Sequence variation in a minibinder designed against an SMI1/KNR4 family protein

The target was an SMI1/KNR4 family protein from Motilimonas.

Target sequence: MLDVRPFRVTNLCDVITSDYLSAFESRIGAVLPDAYKAFLLRFGAACVWPSNVPLTDPNGNAFSDKPYESGEVDLGVFYAASFRETGKPSNGLLDRDSLNEQYQEYTLDYGLDPDYIPIADGHANNIFLMKVKGEGAGGIYYWLNKRYCLLAHSFEDFLAKIPYEKEQTFEEYMVELEEFAKGDEKMITRRKERWLKQRKQTREDYQVKEQGEP

Starting binder sequence: PVIGAAFAGKKIDSFDEAYKILRKALAQVQQRGGDKEELEELQKAVDEATQSLSEEERAELSELIEAVKKKLD

Predicted complex (target, then binder):
Amino acid sequence: MLDVRPFRVTNLCDVITSDYLSAFESRIGAVLPDAYKAFLLRFGAACVWPSNVPLTDPNGNAFSDKPYESGEVDLGVFYAASFRETGKPSNGLLDRDSLNEQYQEYTLDYGLDPDYIPIADGHANNIFLMKVKGEGAGGIYYWLNKRYCLLAHSFEDFLAKIPYEKEQTFEEYMVELEEFAKGDEKMITRRKERWLKQRKQTREDYQVKEQGEP
Amino acid sequence: PVIGAAFAGKKIDSFDEAYKILRKALAQVQQRGGDKEELEELQKAVDEATQSLSEEERAELSELIEAVKKKLD
């Protein structure tokens, strides 16, 4: 179903279910693209690494008003389900609003066109959207000061915009770590061992082949 | 990446920016099984980077870190 290039993903929260997605589709009056549903079912409320999304249209052209100096925006956590909707206990300040809660808030309070759904945090009050009805349904937008900036024609093409980043080598990590630790040898030793353990687990979880490493 | 490095040597005077950076760092800890000492080091880096924020704002950032510490049990 989801046939995308390798990238790293971090789950913050458990579980969105097919039943949740079906109920959400009924509420919004539209069927979500299969690739997007497969992503949510597999990864939930995920972060994507790297997370810098070029602010370019589907042809690679920058938007005329160039909203950020870098020409990129940081993609935040994707919305999924919330504790209020799933019956799970609150995680306090770690709780996140859901797809449905973000859709209701933005359409009712912030003037979002109901043919779009919020899908992930952007910078400040600007968010990423998917158009779910009408011409160009499936397209991914950045909602920049309430302007609809088309980024990609599909969720797959949106993920493909995120630059592939070669995973940090051990040597590169150690340079960064030594600089951060400022001679704290206990920190260096502890974090080195943890990085090696996490690297092994990441390769097993995502079956990512590391170039230039044993 | 090194947990806390996004704050090192920085002066962050926007709560929204600090909050977003912190949530991503905490996501890495939760996903990759970070430990209490890494969270304490993150707290120190956050404290150093956010000296211009209000006490209330800084307390809110600390509460996020504390919430993750509790989940590591």
């Amino acid at each position: 179903m989801l046939d995308v290039r390798p990238f790293r993903v971090t789950n913050l929260c458990d579980v969105i279910t097919s039943d949740y997605l079906s109920a959400f589709e009924s509420r919004i009056g539209a069927v979500l693209p299969d690739a997007y549903k497969a992503f949510l079912l597999r990864f939930g409320a995920a972060c994507v690494w790297p997370s810098n999304v070029p602010l370019t249209d589907p042809n690679g052209n920058a938007f005329s008003d160039k909203p950020y100096e870098s020409g990129e925006v940081d993609l935040g956590v994707f919305y999924a389900a919330s504790f209020r909707e799933t019956g799970k206990p609150s995680n306090g300040l770690l709780d996140r609003d859901s797809l449905n809660e973000q859709y209701q808030e933005y359409t009712l309070d912030y003037g979002l066109d109901p043919d779009y759904i919020p899908i992930a945090d952007g910078h400040a009050n600007n968010i990423f959207l998917m158009k779910v009805k009408g011409e160009g349904a499936g397209g991914i937008y950045y909602w920049l000061n309430k302007r609809y900036c088309l980024l990609a024609h599909s969720f797959e093409d949106f993920l493909a915009k995120i630059p592939y980043e070669k995973e940090q080598t051990f040597e590169e990590y150690m340079v960064e770590l030594e600089e951060f630790a400022k001679g704290d040898e206990k920190m260096i030793t502890r974090r080195k061992e943890r990085w090696l353990k996490q690297r092994k687990q990441t390769r097993e979880d995502y079956q990512v082949k590391e170039q230039g490493e044993p | 990446p090194v947990i806390g490095a996004a704050f090192a040597g920085k002066k962050i005077d926007s709560f929204d920016e600090a909050y977003k950076i912190l949530r991503k760092a905490l996501a890495q800890v939760q996903q990759r099984g970070g430990d209490k000492e890494e969270l304490e080091e993150l707290q120190k880096a956050v404290d150093e980077a956010t000296q211009s924020l209000s006490e209330e704002e800084r307390a809110e950032l600390s509460e996020l870190i504390e919430a993750v510490k509790k989940k590591l049990d």

All structures described here were computed, and the effects on binding are predictions that have not been tested by experiment.

Trial 1 introduced Asp35Glu and Glu41Tyr into the binder, and predicted binding was greatly reduced. In the starting design, the loop residue Asp35 formed a salt bridge with target Arg194, while Glu41, in helix 2, lay against target Met187 and paired with target Arg190 and Arg191. The variant could not be placed reliably. Loss of charge at position 41 was a plausible cause, although the mutations were not separated.

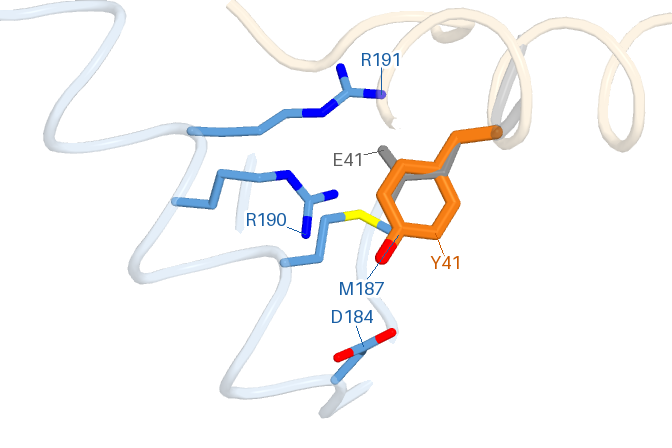
Glu41Tyr overlaid on the earlier design's pose, with the old side chain gray, the new one orange, and target Asp184, Met187, Arg190 and Arg191 blue. Each close-up shows one of several predicted models, with close polar atoms joined by dashes; a bond that most other predictions lack is treated as absent in the text.

In trial 2, Glu41Ile alone reduced predicted binding relative to the starting design. Again no dependable pose emerged. Isoleucine offered a hydrophobic surface to target Met187 but no charge for the neighbouring arginines, which suggested that packing could not replace the salt bridges.

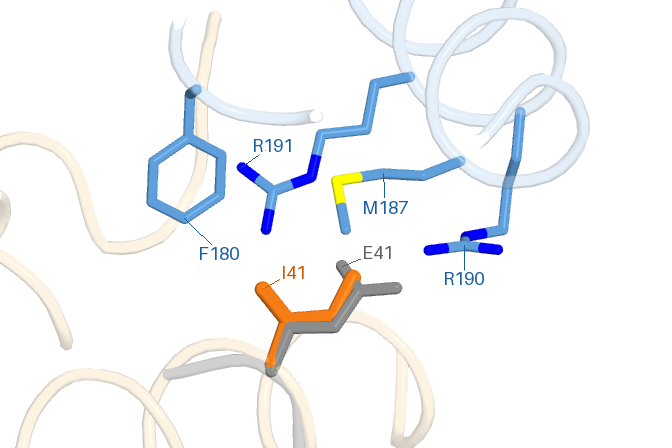
Glu41Ile overlaid on the earlier design's pose, beside target Phe180, Met187, Arg190 and Arg191.

Trial 3 combined Gln31Ser with Glu41Lys and sharply reduced predicted binding. Gln31, in binder helix 1, had rested against target Thr10. The variant's position was uncertain, but serine probably offered less reach, and lysine would have brought a positive charge toward target Arg190 and Arg191.

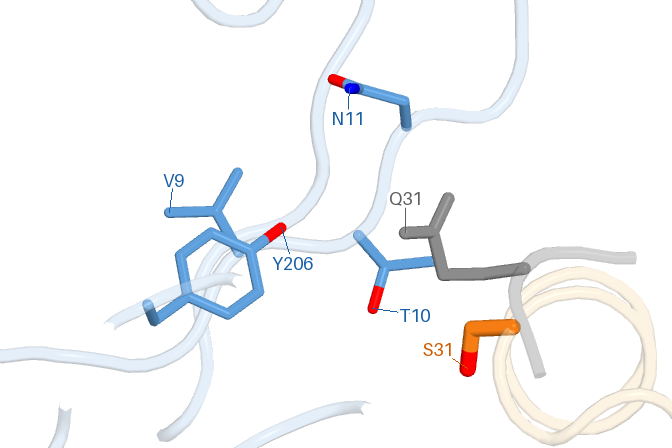
Gln31Ser overlaid on the earlier design's pose, near target Val9, Thr10, Asn11 and Tyr206.

With Glu37Met, in trial 4, predicted binding improved, and the variant became the working design. This helix 2 residue gave up its salt bridge with target Arg190 but still lay against that side chain, while binder Gln31 lost contact with target Thr10. Methionine may have suited the aliphatic stem of the arginine, though no new contact explained the gain.

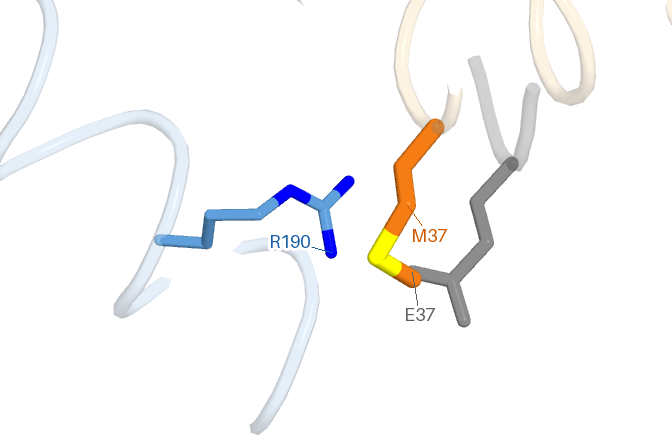
Glu37Met in the binder beside target Arg190.

Trial 5 tested Arg32Glu, which improved predicted binding and was carried forward. At the end of binder helix 1, the glutamate kept the contact with target Gln198 and added a salt bridge to target Arg194, which lost its pairing with binder Asp35. An acid presumably suited this basic surface better than another arginine. Elsewhere, binder Asp16 and Tyr19 engaged target Arg96, and binder Gln31 returned to target Thr10.

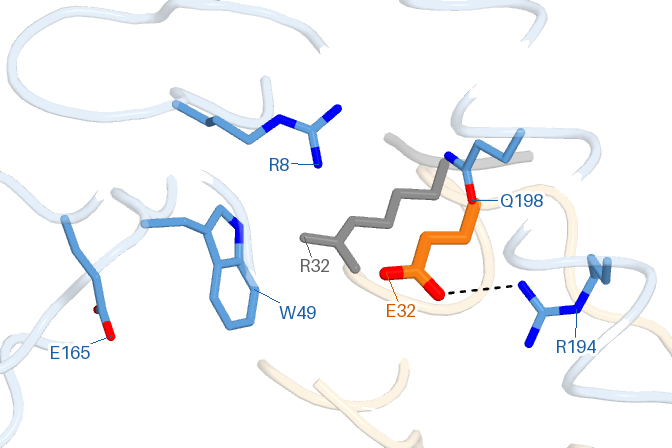
Arg32Glu among target Arg8, Trp49, Glu165, Arg194 and Gln198.

Glu17Lys, in trial 6, reduced predicted binding. Glu17, in binder helix 1, had only grazed target Ala124, and lysine found no lasting partner. The effect appeared to be indirect: despite some gains nearby, the salt bridges from binder Asp16 to target Arg96 and from binder Arg23 to target Asp97 disappeared, as did the hydrogen bond from binder Lys24 to the backbone of target Leu75.

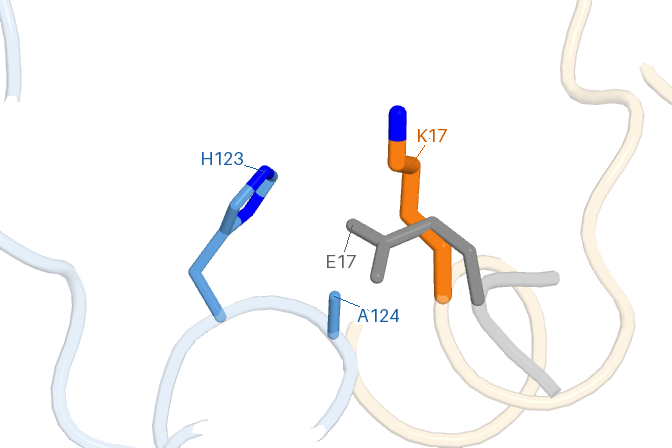
Glu17Lys near target His123 and Ala124.

Trial 7 paired Val2Ile with Phe15Val, and predicted binding was reduced. Val2, in the binder's N-terminal loop, sat among target Tyr173, Glu176, Leu177 and Phe180, with a backbone hydrogen bond to Glu176. Isoleucine kept those neighbours but lost the bond, perhaps because its extra carbon displaced the backbone. Phe15Val removed a marginal contact between binder helix 1 and target Arg96, and could also have contributed.

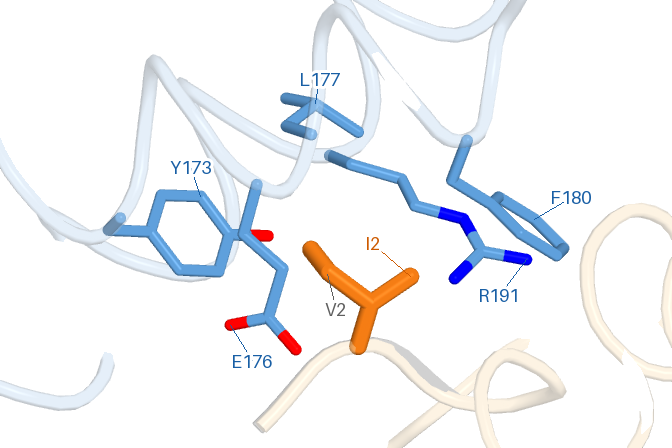
Val2Ile among target Tyr173, Glu176, Leu177 and Phe180.

In trial 8, Asp16Ile and Glu32Asp together reduced predicted binding. Binder Ile16 could not maintain the salt bridge to target Arg96 and merely brushed target Ala124. The shorter acid at position 32 paired with target Arg8 instead of Arg194, meeting the latter through a backbone hydrogen bond, and left target Gln198. Binder Arg23 also lost its salt bridge to target Asp97. Either mutation could have been responsible.

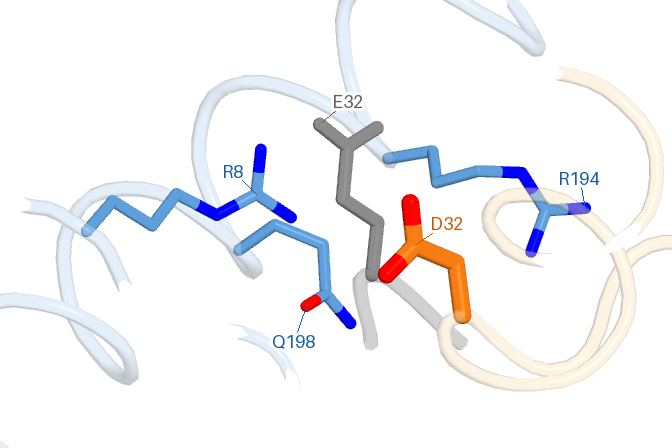
Glu32Asp with target Arg8, Arg194 and Gln198.

Val2Tyr, the mutation in trial 9, greatly reduced predicted binding. The variant had no reliable placement on the target. Valine had fitted against the largely hydrophobic patch around target Tyr173, Leu177 and Phe180, and a phenolic ring was probably too large for that space.

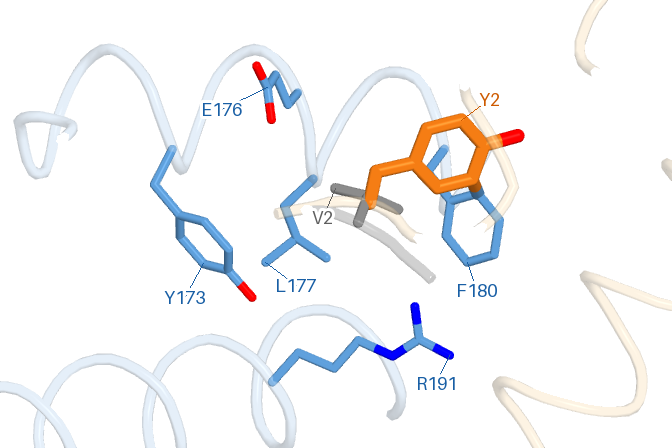
Val2Tyr with target Tyr173, Glu176, Leu177 and Phe180.

Trial 10 introduced Glu38Asp and Leu64Met; predicted binding improved, and both entered the working design. In binder helix 2, Glu38 had lain along target Arg191 and Arg194 and paired with their charges. Aspartate gave up the packing but extended the salt bridges to target Arg190. In helix 3, Leu64 had scarcely reached target Gly92, whereas the flexible methionine settled against target Leu93. Binder Tyr19 also exchanged its contact with target Arg96 for a hydrogen bond to target Asp97. The gain could have reflected charge pairing, hydrophobic contact or both.

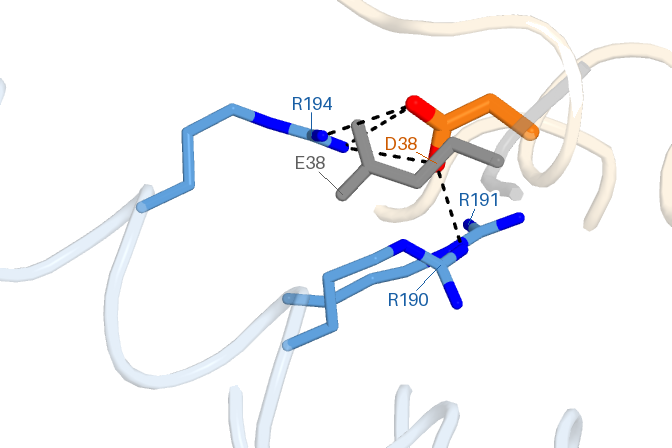
Glu38Asp beside target Arg190, Arg191 and Arg194.

When Glu32Lys was made in trial 11, predicted binding was reduced. The backbone hydrogen bond to target Gln198 survived, but the salt bridge to target Arg194 did not. Since glutamate had also outperformed arginine here, positive charge at this position seemed poorly matched to the target's basic helix.

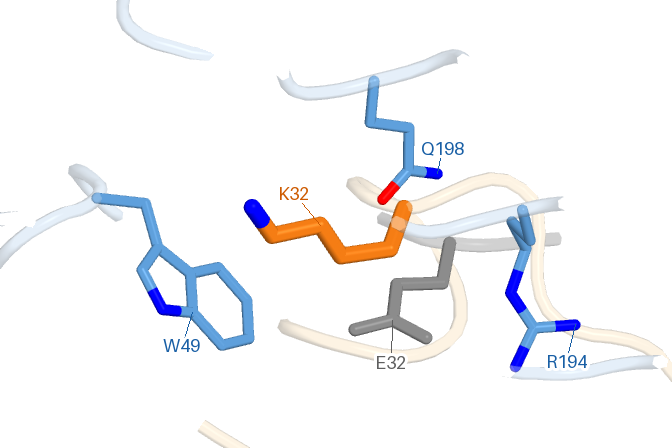
Glu32Lys near target Trp49, Arg194 and Gln198.

Trial 12 made the mutation Ile3Asp, and predicted binding was strongly reduced. This binder loop residue retained its backbone hydrogen bond to target Arg191 and even gained a salt bridge with target Arg194. However, binder Gln31 and Glu32 lost their hydrogen bonds to target Thr10 and Gln198, respectively. Isoleucine may have helped to seat the loop in a way that an added charge pair could not replace.

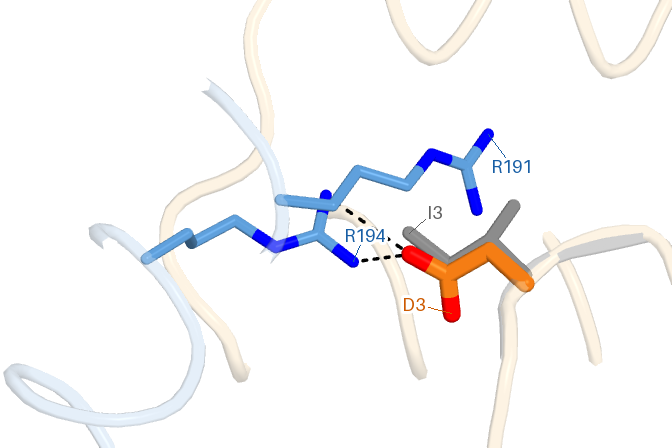
Ile3Asp beside target Arg191 and Arg194.

Asp16Glu and Met37Glu, combined in trial 13, improved predicted binding and were both retained. Binder Asp16 had by then been lying against target Ala124, and glutamate made only glancing contact with target Ala124 and Asn125. Position 37, restored to its starting residue, stayed against target Arg190. Meanwhile, target Arg194 regained its salt bridge with binder Asp35 and lost that with binder Glu32. These shifts did not clearly explain the improvement, and alongside trial 4 they left the preference at position 37 unsettled.

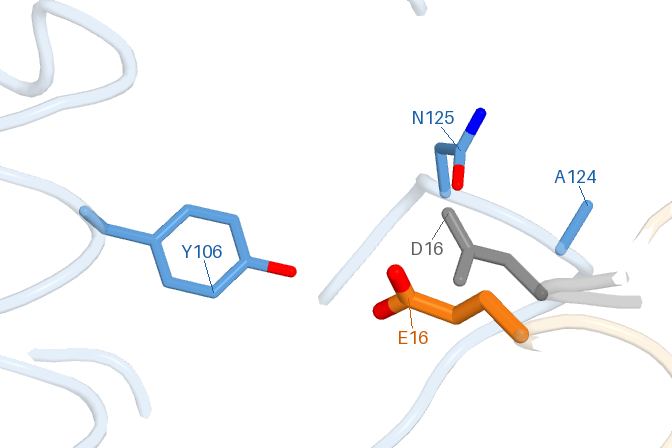
Asp16Glu near target Tyr106, Ala124 and Asn125.

In trial 14, Ile3Tyr greatly reduced predicted binding. Tyrosine preserved the backbone hydrogen bond to target Arg191 and added packing against it, while binder Gln31 again lost its hydrogen bond to target Thr10. The contacts hardly accounted for so large an effect, but the similar result with aspartate suggested a need for isoleucine's branched aliphatic shape.

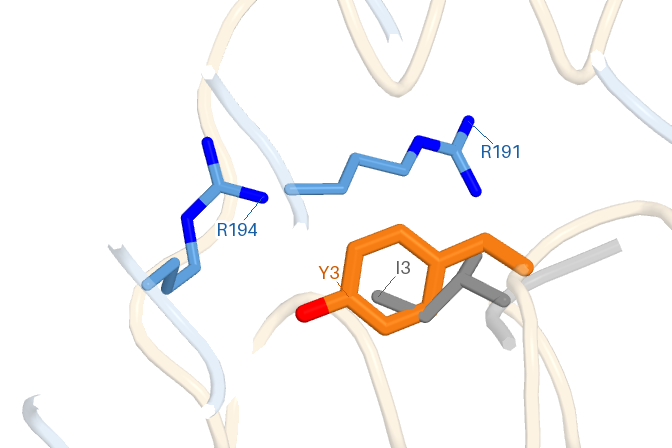
Ile3Tyr beside target Arg191 and Arg194.

Trial 15 brought together Glu32Thr and Glu41Val, with a large reduction in predicted binding. No trustworthy pose was obtained. Binder Glu32 had been holding target Gln198 through a backbone hydrogen bond, whereas Glu41 needed its carboxylate to pair with target Arg190 and Arg191. In light of trial 2, valine was a likely contributor, although threonine's share remained unknown.

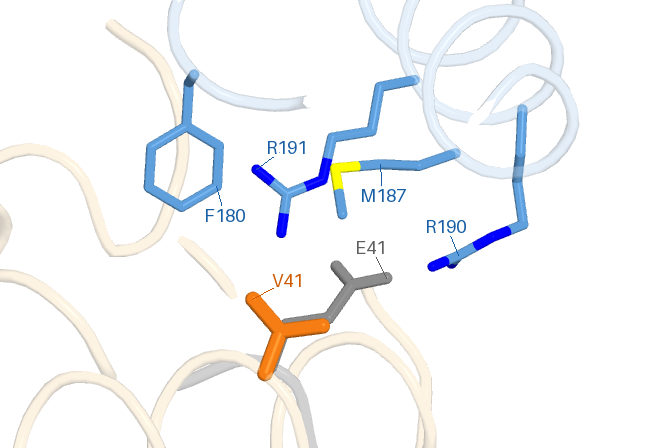
Glu41Val with target Phe180, Met187, Arg190 and Arg191.

With Asp35Leu and Glu41Asn, in trial 16, predicted binding was greatly reduced. Leucine lay against target Arg190 and asparagine against target Met187, but the salt bridges that these positions had made with target Arg190, Arg191 and Arg194 were gone. Binder Tyr19 and Lys20 also lost hydrogen bonds to target Asp97 and Ala124, respectively. Neutral side chains, even a polar one, apparently could not stand in for the acids.

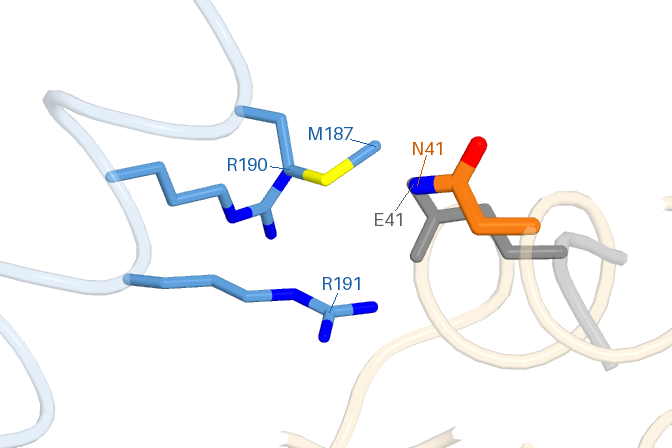
Glu41Asn beside target Met187, Arg190 and Arg191.

Trial 17 tested Asp35Trp alone, which reduced predicted binding. Tryptophan rested against target Arg190, replacing aspartate's salt bridges to that residue and to target Arg194, and binder Glu32 gained packing against target Gln198. Although an indole ring can interact favorably with arginine, negative charge appeared to be worth more in this loop.

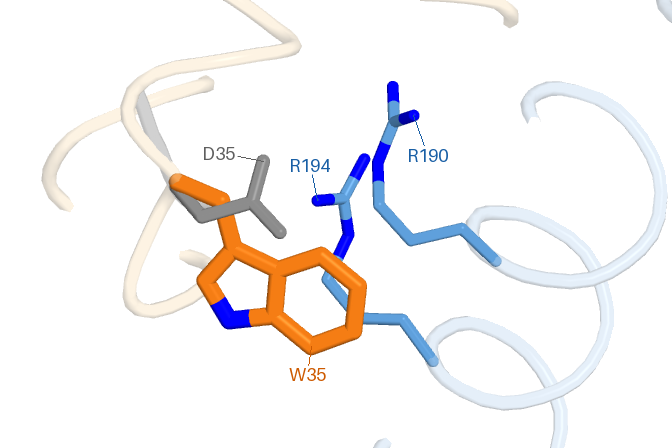
Asp35Trp beside target Arg190 and Arg194.

In trial 18, Pro1Gly and Ala5Glu left predicted binding essentially unchanged, and neither was kept. Proline, at the binder's N terminus, had touched the target only lightly, whereas glycine made a backbone hydrogen bond to target Gln168. Binder Ala5 had packed against target Glu176; glutamate put a like charge beside it, and binder Val2 lost its hydrogen bond to the same residue. The gain and losses may have offset one another.

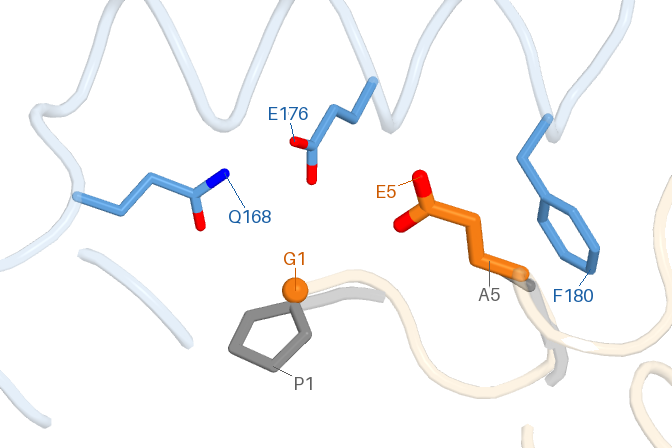
Pro1Gly and Ala5Glu near target Gln168, Glu176 and Phe180.

The best design overall was the working design from trial 13, whose predicted binding was greatly improved over the start and whose interface was modelled with confidence. It carried Asp16Glu, Arg32Glu, Glu38Asp and Leu64Met, with position 37 returned to glutamate.

Final binder sequence: PVIGAAFAGKKIDSFEEAYKILRKALAQVQQEGGDKEDLEELQKAVDEATQSLSEEERAELSEMIEAVKKKLD

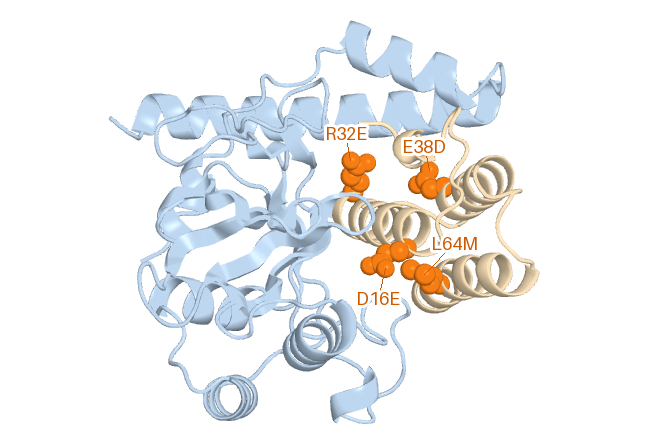
The whole final complex, with the target pale blue, the binder pale orange, and side chains that differ from the start shown as orange spheres.

Taken together, the predictions favored an acidic binder surface facing target Arg190, Arg191 and Arg194. Binder Asp35, Asp38 and Glu41 supplied the final salt bridges, and single mutations supported the acids at positions 35 and 41. Glutamate was also preferred to either arginine or lysine at position 32, although its salt bridge did not persist. Position 37 accommodated methionine or glutamate, while Glu16, Asp38 and Met64 were favored only as members of paired mutations.

In the binder's N-terminal loop, the predictions favored branched aliphatic residues: a small valine at position 2, against target Tyr173, Leu177 and Phe180, and isoleucine at position 3. Helix 1 carried a further part of the modelled interface, with binder Lys20, Arg23 and Lys24 meeting the acidic region around target Asp74, Asp97 and Asp121, though these basic residues were never varied. The changes to avoid, on this computed evidence, were neutralizing binder positions 35 or 41, placing positive charge at positions 17 or 32, enlarging Val2, and exchanging Ile3 for an acidic or aromatic residue, even where the replacement added a contact.